Substitutions in an antibody Fv against a DjlA domain protein

The target is a co-chaperone DjlA N-terminal domain-containing protein from Myxococcota.

Target sequence: MADSQFLTVIRIWAAMAWADGVLAEAEASALRRLISGAQLDEAEAEKARSFLESRTELGDDGLAEMSPDAKQGIYKAACRMAALDREVAQSERTMLVKLRDALGLSLDSAREIEAGVPGVTVS

Starting Fv, numbered sequentially along each chain: VH: QVQLVQSGAEVKKPGSSVKVSCKASGYILDDDFIHWVRQAPGQGLEWMGEILPVFHITDYNQRFKGRVTITADESTSTAYMELSSLRSEDTAVYYCARLIFEETFEDSIWGQGTLVTVSS VL: DIVMTQTPLSLSVTPGQPASISCRSSQSLLASDGNNRLHWYLQKPGQSPQLLIYEASNRASGVPDRFSGSGSGTDFTLKISRVEAEDVGVYYCMQSYKRPLTFGQGTKLEIK

Predicted starting complex, target first:
């Protein structure tokens, strides 16, 4: 059974937050707000809460089916999350490249989004 | 001061569309959901759908069968709800809202409502 | 869809007396985190709805302590220990357990 679009977005957000193997409190707080507002059903809510407890892997399931606006929004949100503590770790940069590719964003589109987020640099 | 300010009342003919705006002031329209709820005259509240503006992810009440489109423009901190193929029973006050499931009342914000009247 | 049923639909109360409103859901609203996805709103005449109680029993900020919520699963109650003139309006329960979000029919509270 395919995950809902809300759980898919929460999974991607969690994978970014865990990119260096540590879930910083700022990233945990943002993830908790997303989970709370998403109003997930019981099964999905249990999955989403588990993302706060252990490292979550970035997958590409469901990403290709997202609308063009959602793909850009997901990438922008991930960039903002990576820059929450004013510092973007190399592991987060690596994950942003993987995410960009999984979303199918052109380099020009990704760079435009990155330019709109202070403190983000992706090689 | 955080608030949601909606566009003014509208009078529409059956078969047309209406687009109601909801501008957030005092905060950035960010990682919170914006919901749309309507209330027909003398009746109760009906949830229409929602948007998570930062991701442009939406969900709709299937009762509206694809007649509702919810969008957001982050640059202007504004959400929009468009209802197409209007019928007389769509006459209602339309609200945008942040529905609160947290401890503080300050985060439960409803717009002032927009009366849409559909008449021939 | 989860059906929310409120009783009574109308309530006329002498000032200073208690009031009680029941909300029943067609399925359990109790989530695995132990919280009920049931909320109460008040819509005063001419106003937008305002949150009173979230997750069955928690008062929203600024809500007087004469308002209290209780219940779990499918049966929920909003109580007002001493009704005041400013409490007039329509009370709605709402569930956030499952989309679409649904409201009860509303209970109109009047002062007699």
């Amino acid at each position: 059974m395919a995950d809902s679009q809300f759980l898919t977005v929460i999974r991607i957000w969690a994978a970014m937050a865990w990119a260096d193997g540590v879930l910083a409190e700022a990233e945990a707080s943002a993830l908790r707000r997303l989970i709370s507002g998403a109003q997930l059903d019981e099964a999905e809510a249990e999955k989403a809460r588990s993302f706060l407890e252990s490292r979550t892997e970035l997958g590409d399931d469901g990403l290709a089916e997202m609308s063009p606006d959602a793909k850009q929004g997901i990438y922008k949100a991930a960039c903002r999350m990576a820059a929450l503590d004013r510092e973007v770790a190399q592991s987060e940069r690596t994950m942003l490249v993987k995410l960009r590719d999984a979303l199918g964003l052109s380099l020009d589109s990704a760079r435009e989004i990155e330019a709109g987020v202070p403190g983000v640099t992706v090689s | 001061q955080v608030q949601l300010v909606q566009s003014g009342a509208e009078v529409k003919k059956p078969g047309s569309s209406v687009k109601v705006s909801c501008k957030a002031s005092g905060y950035i329209l960010d990682d919170d959901f914006i919901h749309w709820v309507r209330q027909a005259p003398g009746q109760g509240l009906e949830w229409m759908g929602e948007i998570l503006p930062v991701f442009h992810i939406t969900d709709y009440n299937q009762r509206f069968k694809g007649r509702v489109t919810i969008t957001a423009d982050e640059s202007t901190s504004t959400a929009y709800m468009e209802l197409s193929s209007l019928r007389s029973e769509d006459t209602a006050v339309y609200y945008c809202a942040r529905l609160i499931f947290e401890e503080t009342f300050e985060d439960s914000i409803w717009g002032q409502g927009t009366l849409v009247t559909v008449s021939s | 869809d989860i059906v929310m049923t409120q009783t009574p639909l109308s309530l006329s109360v002498t000032p200073g007396q208690p009031a009680s409103i029941s909300c029943r859901s067609s399925q359990s609203l109790l989530a695995s985190d132990g919280n009920n996805r049931l909320h109460w709103y008040l819509q005063k005449p001419g106003q937008s709805p305002q949150l009173l109680i979230y997750e069955a029993s928690n008062r929203a900020s600024g809500v007087p302590d004469r308002f209290s919520g209780s219940g779990s699963g499918t049966d929920f109650t909003l109580k007002i220990s001493r009704v005041e003139a400013e409490d007039v309006g329509v009370y709605y329960c709402m569930q956030s357990y499952k989309r679409p979000l649904t409201f009860g029919q509303g209970t109109k509270l009047e002062i007699k």

All structures and outcomes here are computed predictions, and none has been checked by experiment.

In the first candidate, VH V54→T + I57→Y, predicted recognition of the target is far poorer than in the starting design, which remains the baseline. Originally, V54 rests against target A77, and I57 against target Q5, F6 and V9. Added polarity or bulk may disturb this largely nonpolar patch, but the candidate cannot be placed reliably on the target.

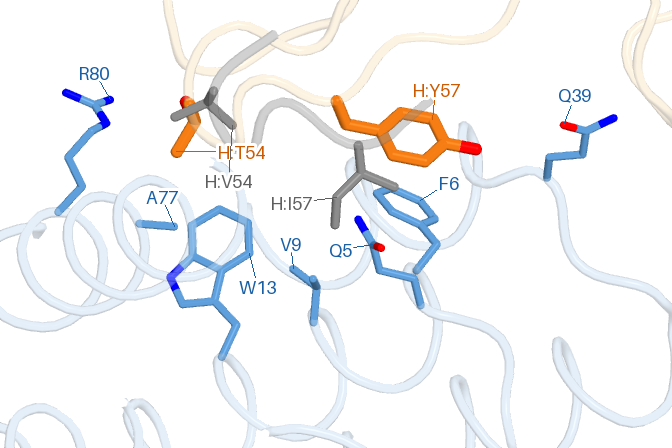
VH V54→T + I57→Y near target Q5, F6, V9 and A77, with old side chains gray, new ones orange and target residues blue. These views use one predicted model apiece and draw its polar contacts as dashes; the text follows the consensus of the predictions, so the two can differ.

VH F55→I + E102→Q is predicted to be highly unfavorable for binding and is dropped. In the baseline, F55 nestles among target V9, W13, L34, I74 and A77, while E102 only grazes target S36. Isoleucine may fit that hydrophobic pocket badly, but without a dependable model of the complex, the cause stays open.

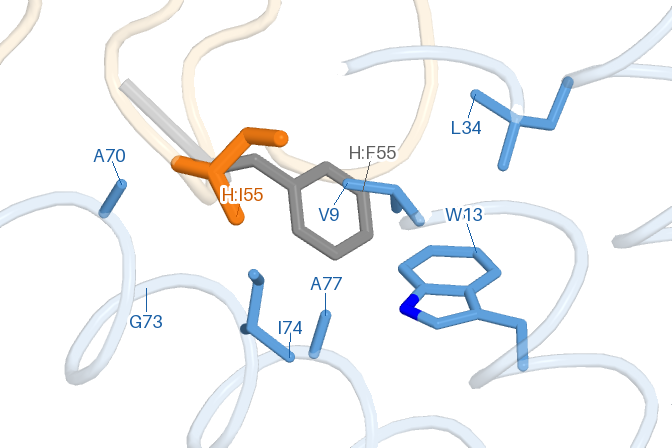
VH F55→I among target V9, W13, L34, I74 and A77.

With VL Y97→V + R99→L, predicted affinity is retained, and the baseline stands. Position 97 makes only glancing contact either way. R99 lies against target F6 and hydrogen bonds to the backbone of target A38 and Q39. Leucine cannot form those bonds and leans on target Q39 instead, as VL L101 now does, which may compensate.

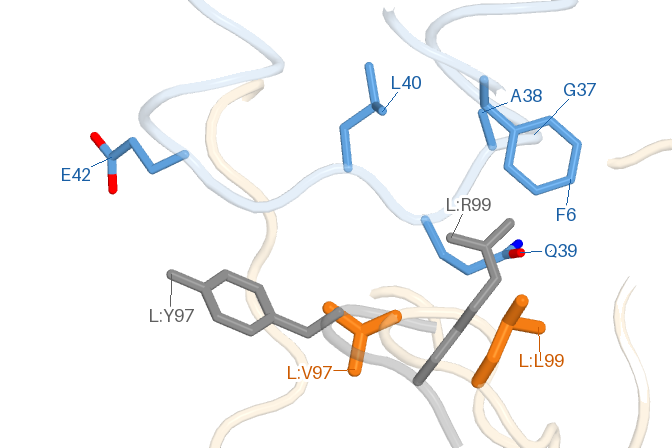
VL Y97→V + R99→L beside target F6, A38, Q39 and E42.

As for VL S32→Q, the Fv is expected to bind about as well as before, so serine stays. The backbone hydrogen bond to target E42 survives, while serine's other hydrogen bonds, to target E42 and R49, give way to packing against E42. The hydroxyl therefore seems dispensable.

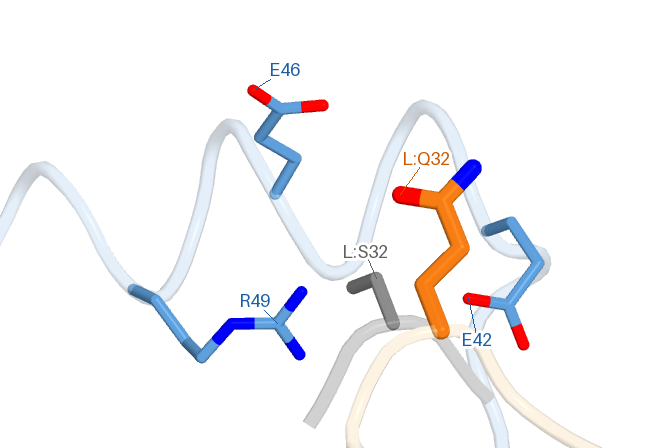
VL S32→Q beside target E42, E46 and R49.

It would seem that VL A31→H leaves predicted affinity higher, and this candidate becomes the baseline. Alanine scarcely reaches target E42, whereas histidine lies against it. A larger, polar ring plausibly suits this acidic neighbor. The gain comes even though VH D30 loses its salt bridge to target R80 and VH F101 its contact with target Q39.

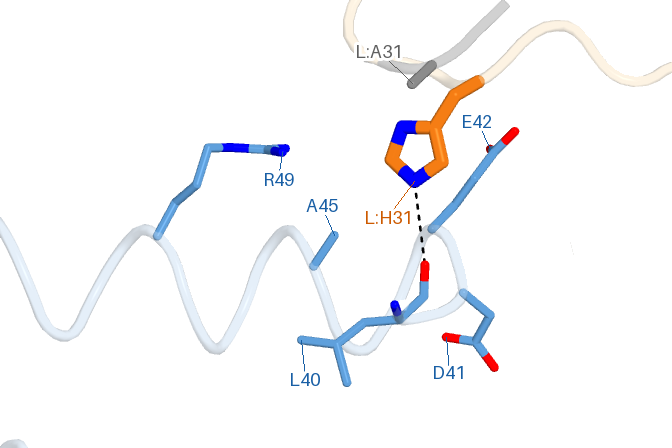
VL A31→H beside target L40, D41 and E42.

In the VH D30→H + F33→V candidate, modelled recognition is far poorer, and neither substitution is kept. H30 gains a hydrogen bond to target R80, where D30 has no steady partner. However, F33 covers target F6, G37 and A38, a surface that valine hardly reaches. Losing the ring is the likelier cause, since glycine and alanine leave a shallow surface suited to a broad side chain.

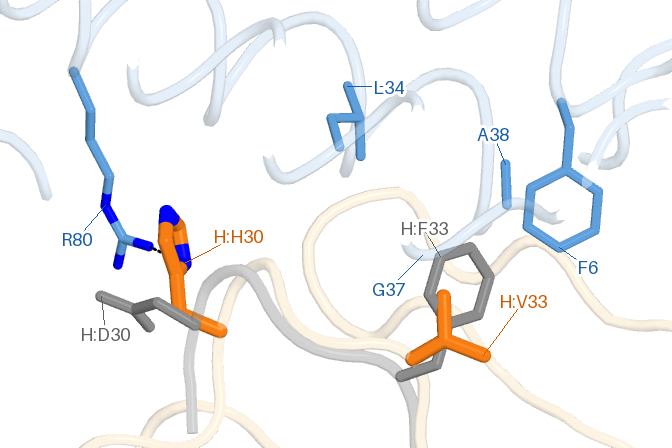
VH D30→H + F33→V near target F6, G37, A38 and R80.

VH I57→S + T58→L is computed to be strongly unfavorable for binding and is set aside. Serine hydrogen bonds to target Q5 and still meets target F6, but loses isoleucine's contact with target V9. Position 58 also loses its backbone hydrogen bond to target Q5. Together with the first candidate, this suggests that position 57 prefers an aliphatic side chain, though neither isolates it.

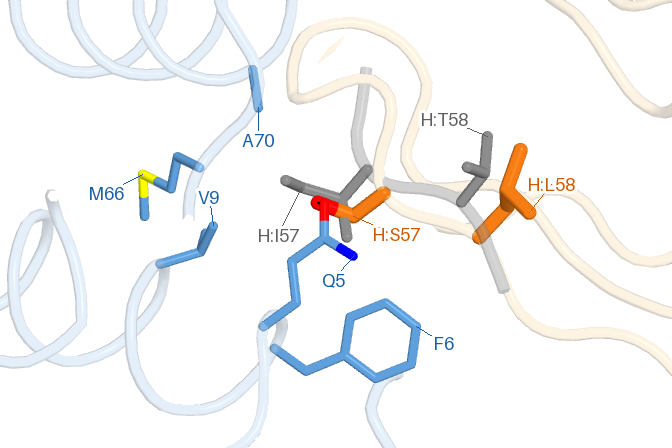
VH I57→S + T58→L beside target Q5, F6 and V9.

With VL H31→N + L101→S, predicted affinity holds level, and the baseline is unchanged. Asparagine gives up most of histidine's contact with target E42. Serine hydrogen bonds to target Q39, which leucine only brushes, and VL S96 adds a backbone hydrogen bond to the same residue. These polar gains may offset the loss.

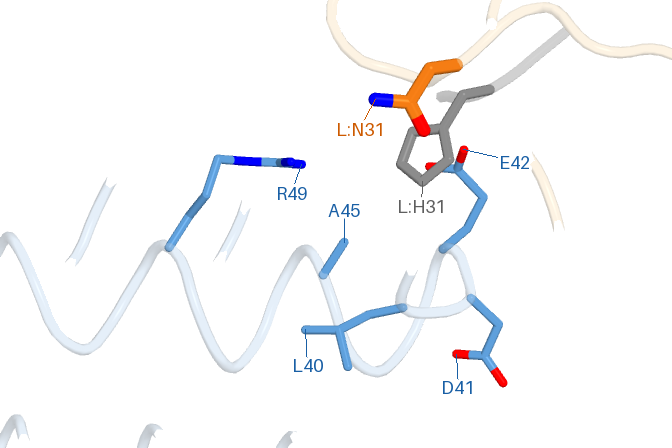
VL H31→N beside target L40, D41 and E42.

As for VH V54→L + VL R99→T, the Fv ends up with about the same predicted binding, and the pair is not adopted. The longer leucine settles against target A77, which valine now only skims. Threonine trades arginine's contacts with target F6 and A38 for packing against target Q39, again suggesting that this arginine is replaceable.

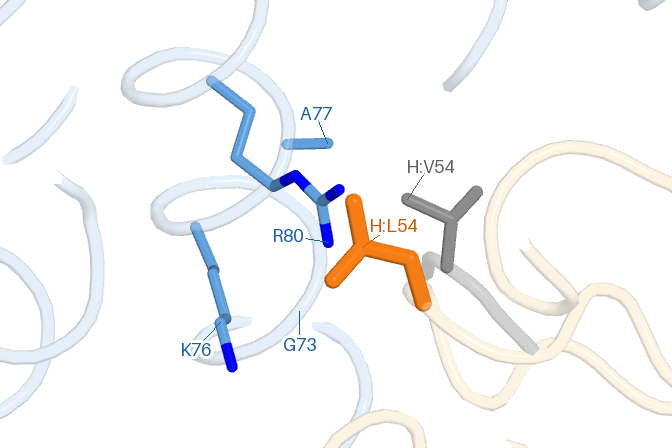
VH V54→L near target G73, K76, A77 and R80.

VH T104→E appears to leave computed affinity where it was, so threonine stays. Threonine has no lasting target contact, while glutamate forms a hydrogen bond with target S29 and a salt bridge with target R32. VH D30 regains target R80, but VH D31 loses its bridge to target R33. The new charge pairs may do little more than repay the cost of shedding water.

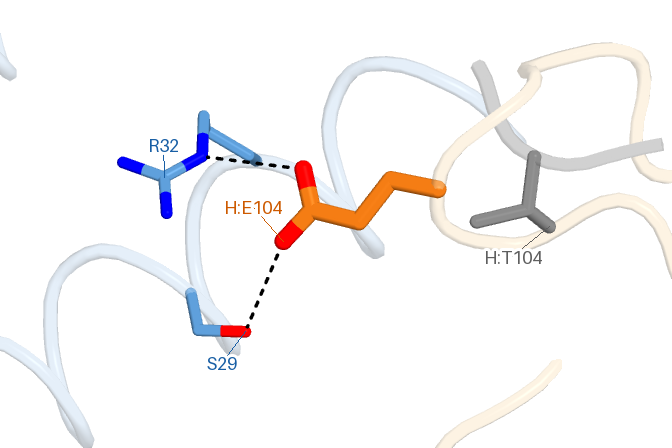
VH T104→E beside target S29 and R32.

In the VH T58→Q + E102→K candidate, predicted recognition is better, and both substitutions enter the baseline. Their own contacts do not explain this: position 58 keeps its backbone hydrogen bond to target Q5, and position 102 still only grazes target S36. The benefit may be indirect, as VH E50 now packs against target F6 and VL S96 against target Q39.

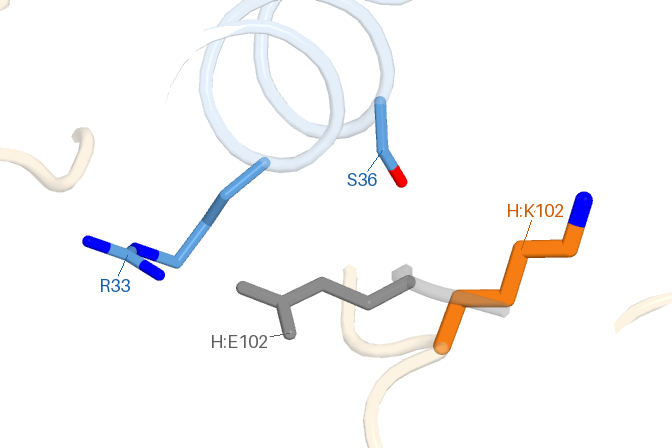
VH E102→K near target R33 and S36.

VH Q58→T + VL H31→A, which restores two starting residues, is predicted to be unfavorable for binding and is not kept. The backbone bond from position 58 to target Q5 persists. Histidine, however, lies against target E42 and in this baseline hydrogen bonds to the backbone of target L40, and alanine does neither. That fits histidine's earlier benefit, although VH E74 also loses salt bridges to target K76 and R80.

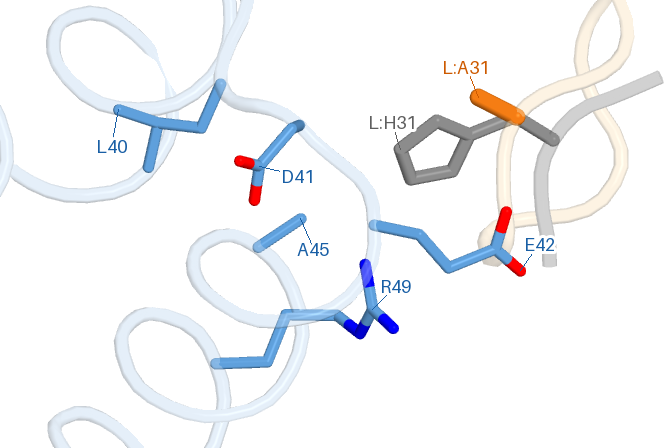
VL H31→A beside target L40, D41 and E42.

With VH F55→V, modelled affinity is retained, and the baseline stands. Valine keeps contact with target V9, W13 and I74 and adds G73, but gives up L34 and A77. Its neighbors appear to compensate, with VH F33 reaching target L34, VH V54 target W13, and VH I57 target M66. The pocket thus seems not to require a ring, so ring loss alone is an unlikely explanation for the VH F55→I + E102→Q result.

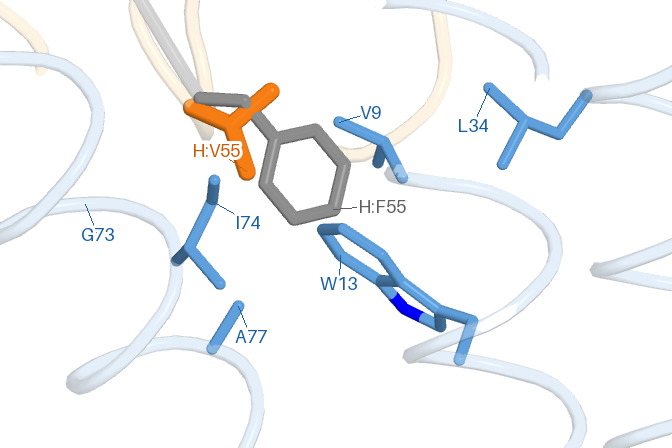
VH F55→V among target V9, W13, G73 and I74.

As for VH F55→V + K102→S, the Fv is predicted to bind better, and both substitutions are carried forward. Valine contacts target V9 and I74, a subset of phenylalanine's partners. Serine hydrogen bonds to target S36, which lysine only brushes, and VH D32 gains a salt bridge to target R33. Because valine alone is neutral, the gain probably comes from serine, at least alongside V55.

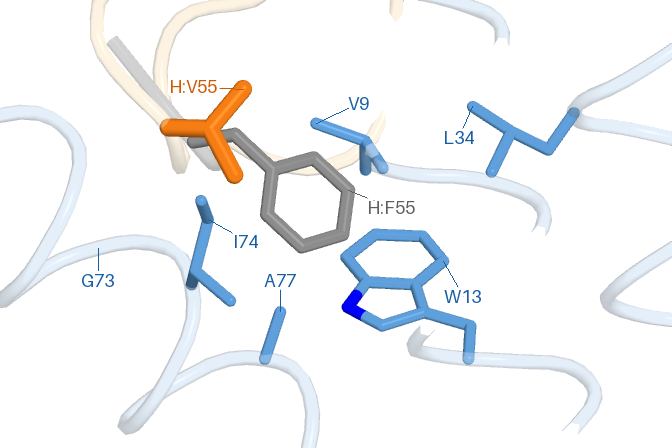
VH F55→V among target V9, W13, L34 and I74.

This last candidate is the best overall, with predicted binding far better than that of the starting design. It carries VH F55→V + T58→Q + E102→S and VL A31→H.

Final Fv: VH: QVQLVQSGAEVKKPGSSVKVSCKASGYILDDDFIHWVRQAPGQGLEWMGEILPVVHIQDYNQRFKGRVTITADESTSTAYMELSSLRSEDTAVYYCARLIFSETFEDSIWGQGTLVTVSS VL: DIVMTQTPLSLSVTPGQPASISCRSSQSLLHSDGNNRLHWYLQKPGQSPQLLIYEASNRASGVPDRFSGSGSGTDFTLKISRVEAEDVGVYYCMQSYKRPLTFGQGTKLEIK

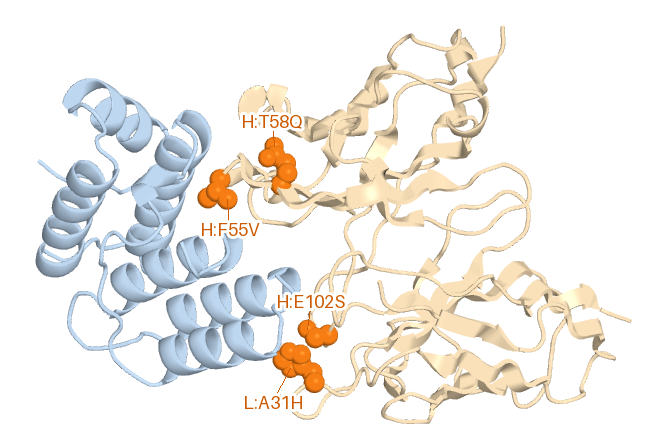
The whole final complex, with the target pale blue, the Fv pale orange and side chains that differ from the start as orange spheres.

Against this target, the predictions favor a hydrophobic center: an aromatic ring at VH 33 over target F6, L34, G37 and A38, and isoleucine at VH 57 beside target Q5 and F6. Nonpolar residues at VH 52, 54 and 55 complete it, with either valine or phenylalanine serving at 55. Around this center they favor histidine at VL 31 against target L40 and E42, and a small hydrogen-bonding residue at VH 102 facing target S36. Acidic VH residues pair with target R33, K76 and R80, though another at VH 104 brings no predicted gain, and VL 32, 97 and 99 tolerate the replacements tried.

The models argue against shrinking VH F33, placing serine or tyrosine at VH 57, and combining VH F55→I + E102→Q. Each of these warnings rests on paired substitutions, so the share owed to any one residue remains uncertain.